The target is a two-component system response regulator from Phenylobacterium, possibly a single domain of it: MVPLSRELVVLVIDDNVGMRSIMTAVLRALGFSEIRLADDAIEAQKIIPHVKPDLIITDLKMPILDGVTFVRNLRADESNPFSEVPIIVATGHTEEKHVKACIAAGVDQFLAKPITGRALAERITRALSPDRQFVRVGDYNGPHRPMGRNYPSADVE

The starting binder is a nanobody (VHH): QVQLQESGGGLVQAGGSLRLSCAASGSIDLIILMGWYRQAPGKEREFVAGILLGVITKYADSVKGRFTISRDNAKNTVYLQMNSLKPEDTAVYYCAVNVFNGEVVSRDDEGSYNYWGQGTQVTVSS

The two are predicted to dock like this:
């Protein structure tokens, strides 16, 4: 993704009102002014065409539809103009199985809770990198990941 | 305490190019935003360009297409490549940064930049 000169729209998906507040405050301190919120993945699916996000930050564990399934469904919907939007998963569930599932679903970056300004800034910078390339290969739909270097780093921070 | 050192200013003929650099040093935790402002004699200081997180840019309308801002995150250094220079680009150019402090940040809001350089003169002759 190339540098953008307009205000970016960030969609935050988390069923915890306190976490949505914290994420909003940190995003504003990182210079993001257009922040949209969704309480769950179902609401997120409905509002995405309307809010037109440039970046999605979603929780992993949510009621009804979890973050992995949400991402996989979005990535698989080739008719959706937002199917390739950079996605960060922010979660307290940092076990290797969750990270691998996120990677397989096409998540760009994985961010461990509790959220810090530094960790969020680093993940956003990588997710919005001009070097990011989206690919559809076999069952995989997501950012291109050369071996050993495109893993979401910083499982803690 | 953060210190900013501008370089690369000077005298250039109209149509020419200059590249400004600004290195940040000192007790730096996280630089969110780096930017350039300029002030011509008798005028208010004005926004030129800003870059958020090294990836998200904004330019004043008067410089779009001619100036390019970029950042080397490893060196905490911001650059301004100025092409197709015009006499009206003559000004003192100031480097400015936001070091993360939890307050709201905007790329073209002068109040968002909490540290400023001393400036470097750019003079464009016809």
């Amino acid at each position: 993704m190339v540098p953008l000169s307009r205000e970016l729209v960030v969609l935050v998906i988390d069923d915890n009102v306190g976490m949505r507040s914290i994420m909003t405050a940190v995003l504003r301190a990182l210079g993001f002014s257009e922040i949209r919120l969704a309480d769950d993945a179902i609401e997120a699916q409905k509002i995405i065409p309307h809010v037109k996000p440039d970046l999605i930050i979603t929780d992993l564990k949510m009621p009804i539809l979890d973050g992995v399934t949400f991402v996989r469904n979005l990535r698989a919907d080739e008719s959706n103009p937002f199917s390739e939007v950079p996605i960060i998963v922010a979660t307290g569930h940092t076990e290797e199985k969750h990270v691998k599932a996120c990677i397989a679903a096409g998540v760009d970056q994985f961010l461990a809770k509790p959220i810090t300004g530094r960790a969020l800034a680093e993940r956003i910078t990588r997710a919005l990198s001009p070097d990011r390339q989206f690919v559809r290969v076999g069952d995989y739909n997501g950012p291109h990941r050369p071996m050993g270097r495109n893993y979401p780093s910083a499982d803690v921070e | 305490q953060v210190q900013l050192q501008e370089s690369g200013g000077g005298l250039v003929q109209a149509g020419g190019s200059l590249r400004l650099s600004c290195a940040a040093s000192g007790s730096i935790d996280l630089i969110i935003l780096m930017g350039w402002y300029r002030q011509a004699p008798g005028k208010e200081r004005e926004f030129v360009a800003g870059i958020l997180l090294g990836v998200i840019t904004k330019y004043a309308d008067s410089v779009k297409g001619r100036f390019t801002i970029s950042r080397d995150n490893a060196k905490n250094t911001v650059y301004l490549q100025m092409n197709s220079l015009k006499p009206e680009d003559t000004a003192v150019y100031y480097c400015a940064v936001n070091v993360f402090n939890g307050e709201v940040v905007s790329r073209d809001d002068e109040g968002s930049y909490n540290y400023w350089g001393q400036g470097t003169q750019v003079t464009v002759s016809s």

The site combines helical residues of the target, including A29, L30, R118 and I124, with loop residues near its N-terminus and at G31 and F32. Nanobody CDR1 lies against target R118, CDR2 covers a hydrophobic patch around target F32, and CDR3 reaches target A29 and E7. Numbering is sequential along each chain and follows no antibody scheme.

All structures and effects described here are computed, and none has been confirmed by experiment. Each step is compared with the parent sequence, the best design up to that point.

Step 1 is L52R in CDR2, where the leucine rests against target L30 and G31. The substitution is expected to reduce affinity sharply. The variant has no reliable placement, plausibly because a long, charged side chain is costly to bury against a nonpolar surface.

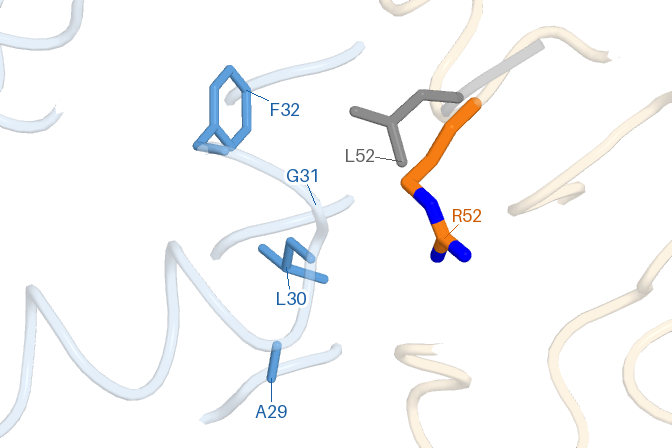
L52R is shown near target A29, L30, G31 and F32, with the old side chain gray, the new one orange and target residues blue. These views use one predicted model apiece and draw its polar contacts as dashes; the text counts only contacts that most of the models share.

Step 2, L53I/I56F, changes two CDR2 residues: L53 touches target F32 and I124, and I56 touches target L8, F32 and L128. The pair ranks far worse, and its binding geometry is uncertain. Both positions remain hydrophobic, which suggests a problem of shape, although this step cannot assign it to either substitution.

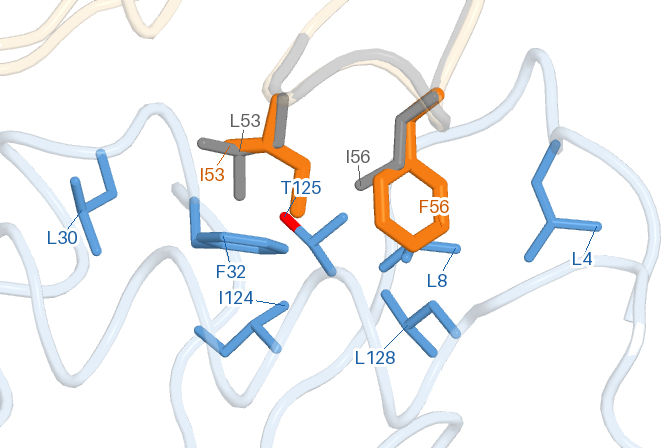
L53I/I56F is overlaid on the parent's pose, among target L8, F32, I124 and L128.

Step 3 is R107P in CDR3. The arginine forms a salt bridge with target E7 and a hydrogen bond to the backbone of target R6. The predicted effect is negative, and no dependable complex emerges. Proline can supply neither interaction and may also constrain the loop.

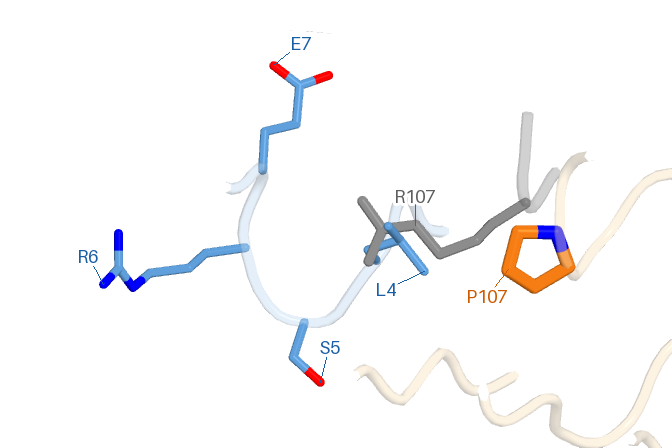
R107P appears beside target L4, S5, R6 and E7.

Step 4, L30V, shortens the binder's own L30, a CDR1 residue lying against target R118. It is predicted to be tolerated, with essentially no change, and is not adopted. Valine keeps the contact, so leucine's extra length seems unimportant in this arrangement.

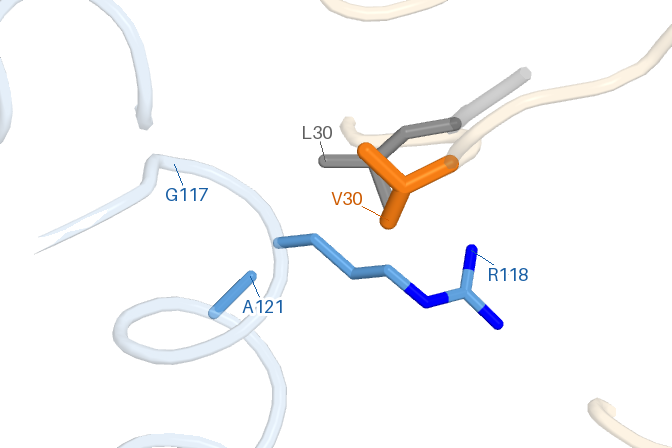
Binder L30V is shown with target G117, R118 and A121.

Step 5 is V105E. This CDR3 valine contacts target A29 and G31, and its backbone hydrogen-bonds to that of target R28. The change is predicted to be severely damaging, leaving the nanobody without a well-defined position. A likely reason is that close backbone pairing gives a carboxylate too little access to water.

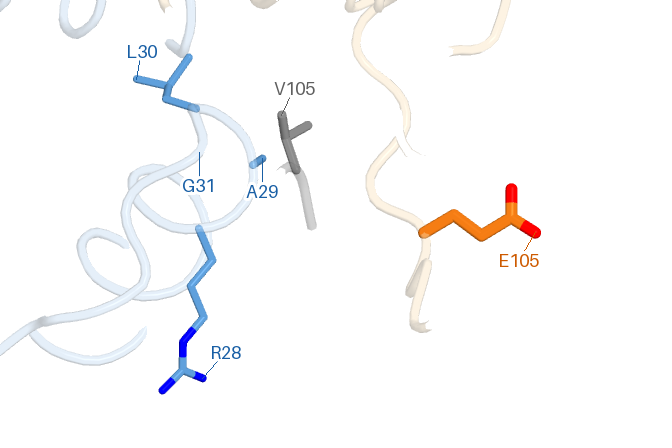
V105E is superimposed on the parent's pose near target R28, A29, L30 and G31.

Step 6, I32V, removes one carbon from a CDR1 side chain that touches target L30. It is expected to enhance affinity greatly and enters the parent sequence. Valine touches the same residue, so the contacts do not explain the gain.

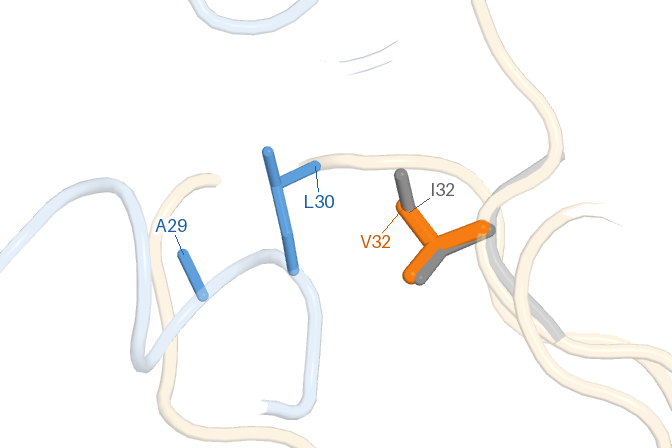
I32V is shown next to target A29 and L30.

Step 7 is D29L/F100P. Binder D29 holds target R118 through a salt bridge and a backbone hydrogen bond, while binder F100 in CDR3 covers target A29, L30 and G117. The variant ranks far worse and cannot be placed reliably. Losing the charge, losing the ring or stiffening the backbone could each contribute.

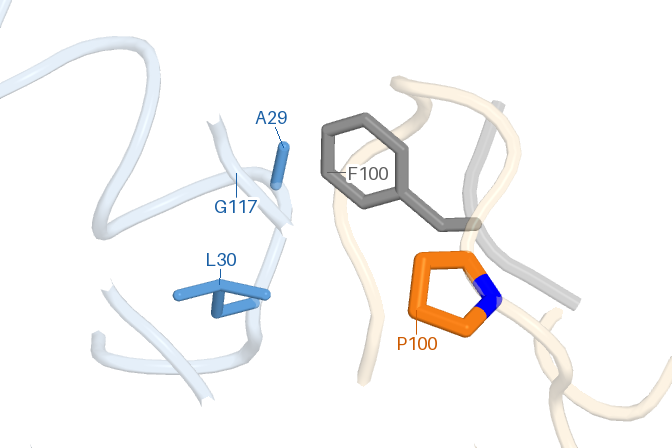
F100P is shown with target A29, L30 and G117.

Step 8, G102E, alters a CDR3 glycine that only grazes target A29. The predicted effect is strongly negative, and the modelled complex is too uncertain to yield contacts. The loop may need glycine's conformational freedom, or there may be no room for a charged side chain.

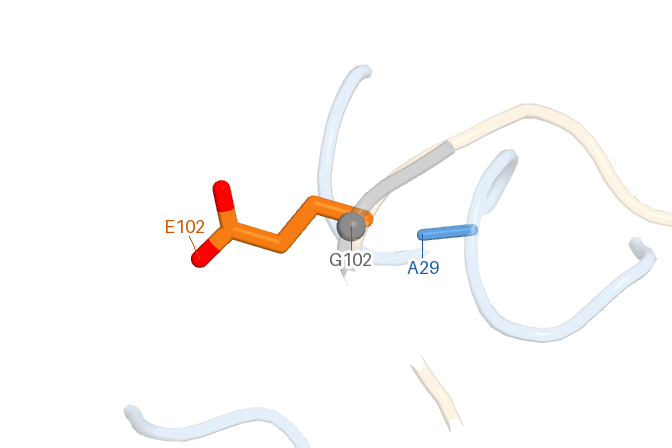
G102E is overlaid on the parent's pose beside target A29.

Step 9 makes I56F on its own. In the current parent sequence, the isoleucine contacts target L8 and F32. A large reduction in affinity is expected. Phenylalanine keeps both contacts and reaches target L128, and binder V104 gains contact with target R28. However, binder L53 loses target I124, and binder T57 loses its backbone hydrogen bond with target L4. The ring probably displaces its neighbours, showing how a residue can gain contacts at the expense of the whole interface.

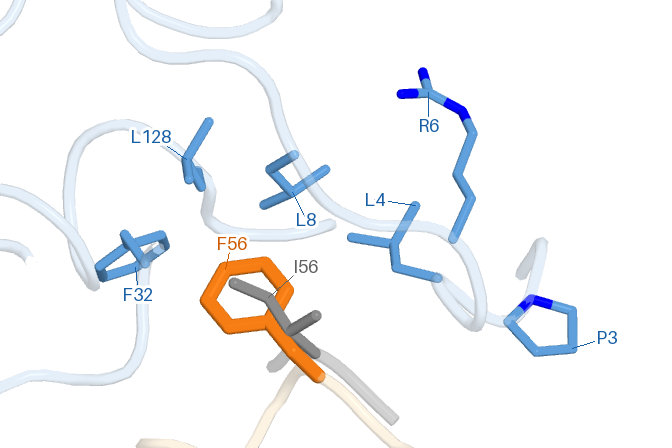
I56F is shown among target L4, L8, F32 and L128.

Step 10 is Y59T, at a CDR2 tyrosine that just brushes target S5. The variant ranks about level, and the parent sequence stays. Threonine makes no consistent target contact, as might be expected at the rim. The backbone bond between binder T57 and target L4 disappears here too, so its loss alone is unlikely to explain step 9.

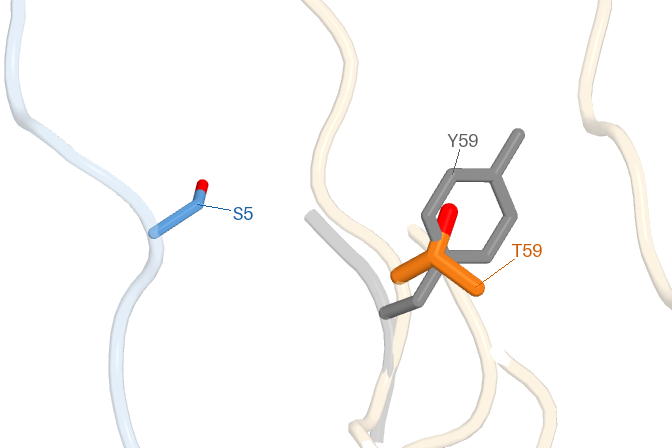
Y59T appears with target S5.

Step 11, F100L, replaces the ring that covers target A29, L30 and G117. It is predicted to be damaging. Leucine retains target A29 and G117 but misses target L30, suggesting that the broader aromatic side chain is needed to span this surface.

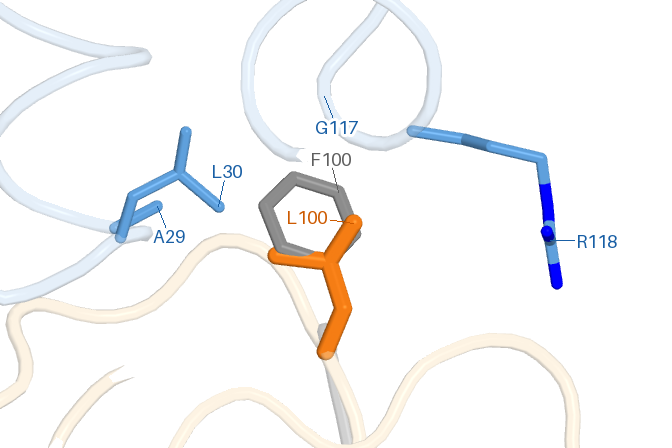
F100L is shown against target A29, L30, G117 and R118.

Step 12 is D29K/I56F, changing the aspartate paired with target R118 and the isoleucine beside target L8 and F32. It ranks far worse, with no trustworthy binding geometry. Lysine could repel target R118, but I56F already carries a large predicted penalty alone, so the part played by charge is unknown.

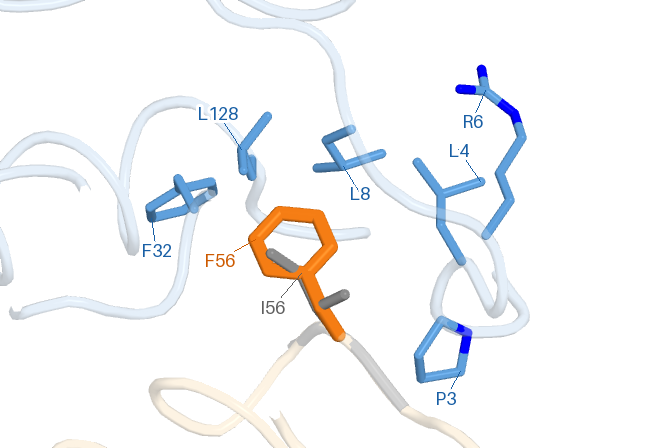
I56F is superimposed on the parent's pose near target L4, L8, F32 and L128.

Step 13 is D29Y/L53F. The aspartate again starts paired with target R118, and the leucine contacts target F32 and I124. The combination is predicted to be advantageous, and both substitutions join I32V in the parent sequence. Binder F53 now touches target L30, F32, A121, I124 and T125, whereas binder Y29 only skims target R118.

The nanobody also shifts. Its L30 meets target E122, and its V55 touches target M1 and forms a backbone hydrogen bond with target L4. In exchange, binder V32 and L52 leave target L30, and binder F100 leaves target A29. Fuller coverage of the hydrophobic patch is a plausible explanation, but neither substitution is tested alone.

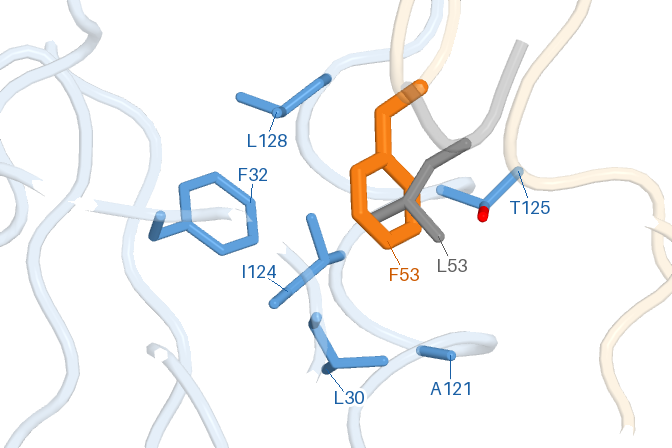
L53F is shown among target L30, F32, A121, I124, T125 and L128.

Step 14, E103R, reverses the charge of a CDR3 residue in marginal contact with target A29. The predicted effect is positive, and the substitution is carried forward. Arginine is just as marginal, while binder V55 gains side-chain contact with target L4. The local contacts offer no explanation, though an indirect effect on loop shape or overall charge is possible.

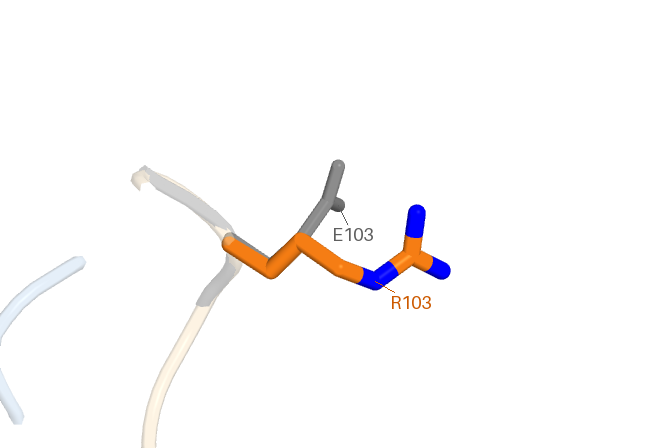
E103R is shown with no target residue near enough to draw.

Step 15 is I51V/F53R in CDR2. Binder I51 scarcely reaches target P3, while F53 sits among target L30, F32, A121, I124 and T125. The pair is expected to reduce affinity greatly, and no reliable placement is found. Putting a charge into the hydrophobic patch is the likelier cause, although I51V cannot be excluded.

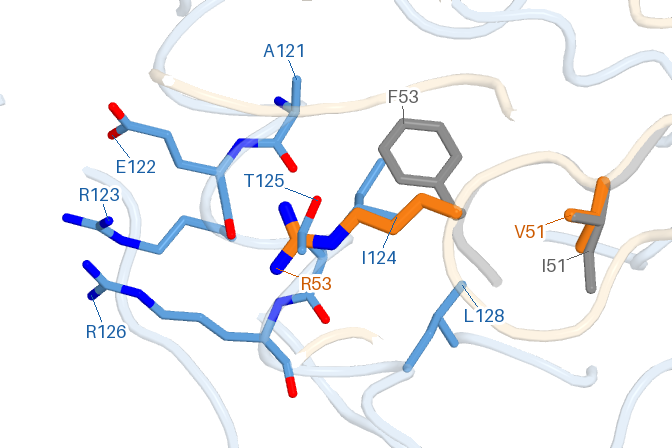
I51V/F53R is overlaid on the parent's pose near target A121, E122, I124, T125 and L128.

Step 16 is Y29R. In the model of the current parent sequence, the tyrosine lies against target R118 and E122 and hydrogen-bonds to both. The substitution is predicted to be highly damaging. Arginine brings a positive charge close to target R118. Binder L30 loses target T125 and binder F100 loses target A121, although binder V55 gains target L128. Repulsion and the loss of tyrosine's interactions probably loosen the hold on this helix.

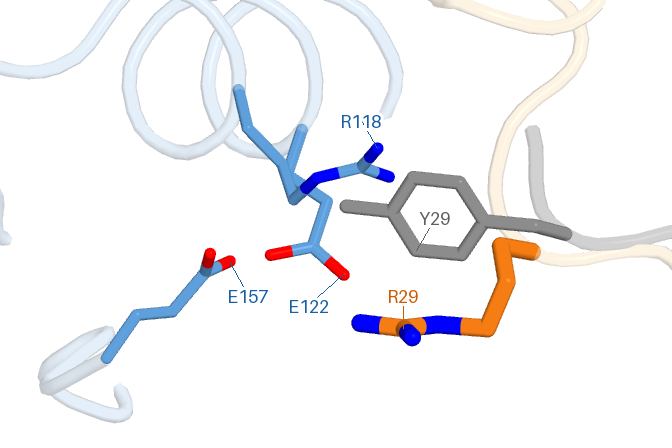
Y29R is shown with target R118, E122 and E157.

Step 17, V105L, enlarges a valine that now touches target L30 and pairs its backbone with target A29. The variant ranks worse. Leucine preserves both interactions, but binder F100 loses target L30 and binder V55 loses its packing against target L4. The extra bulk seems to disturb the fit elsewhere.

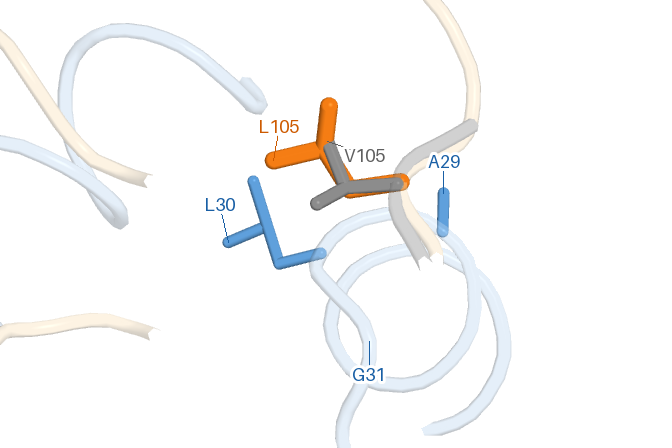
V105L appears beside target A29, L30 and G31.

Step 18, F53Y, adds a hydroxyl to the ring seated among target L30, F32, A121, I124 and T125. The predicted effect is negative. Tyrosine hydrogen-bonds to the backbone of target L30 but loses target A121, and the side chain of binder V55 trades target L4 for L128. The new bond apparently fails to repay the cost of burying a polar group and adjusting the packing.

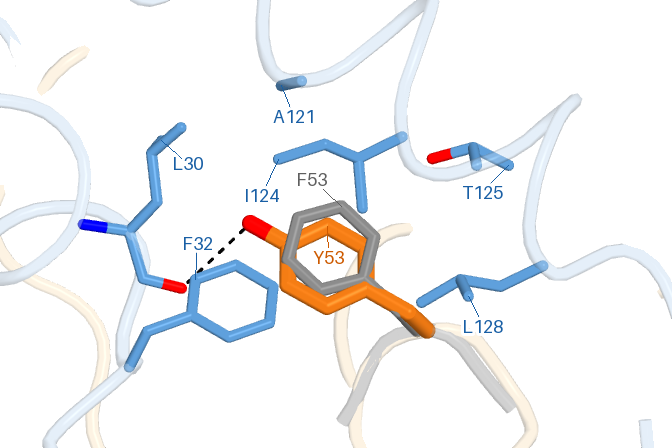
F53Y is shown among target L30, F32, A121, I124, T125 and L128.

The best design overall carries D29Y/I32V/L53F/E103R, ranks far better than the start and has a confidently predicted interface: QVQLQESGGGLVQAGGSLRLSCAASGSIYLIVLMGWYRQAPGKEREFVAGILFGVITKYADSVKGRFTISRDNAKNTVYLQMNSLKPEDTAVYYCAVNVFNGRVVSRDDEGSYNYWGQGTQVTVSS

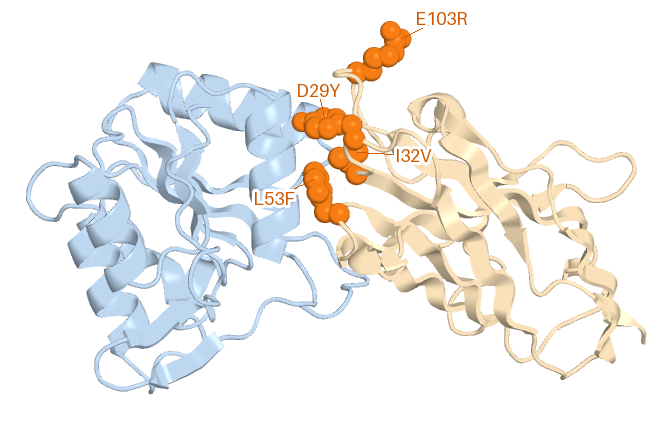
The whole final complex is shown with the target pale blue, the binder pale orange and the side chains of D29Y/I32V/L53F/E103R as orange spheres.

For this target, the predictions favor a closely fitted hydrophobic centre in CDR2. Binder F53 fills the patch between target L30, F32 and I124, supported by leucine at binder position 52 and isoleucine at 56. Binder V55 and T57 pair with the backbone of target L4. In CDR3, they favor an aromatic residue at 100, glycine at 102, a compact valine at 105 pairing with the target backbone, and arginine at 107 facing target E7.

In CDR1, the preferred design has tyrosine at 29, introduced together with F53, to engage target R118 and E122. Valine at binder position 32 and arginine at 103 are also favored, for reasons the contacts leave open. Binder positions 30 and 59 accept smaller residues, at least before the pose shifts.

The predictions argue against charge at binder positions 52 and 105 and probably 53, a hydroxyl on the ring at 53, and a positive residue facing target R118. They also disfavor proline at binder position 107 and added bulk at 56 or 105, where a larger side chain keeps its own contacts while others are lost.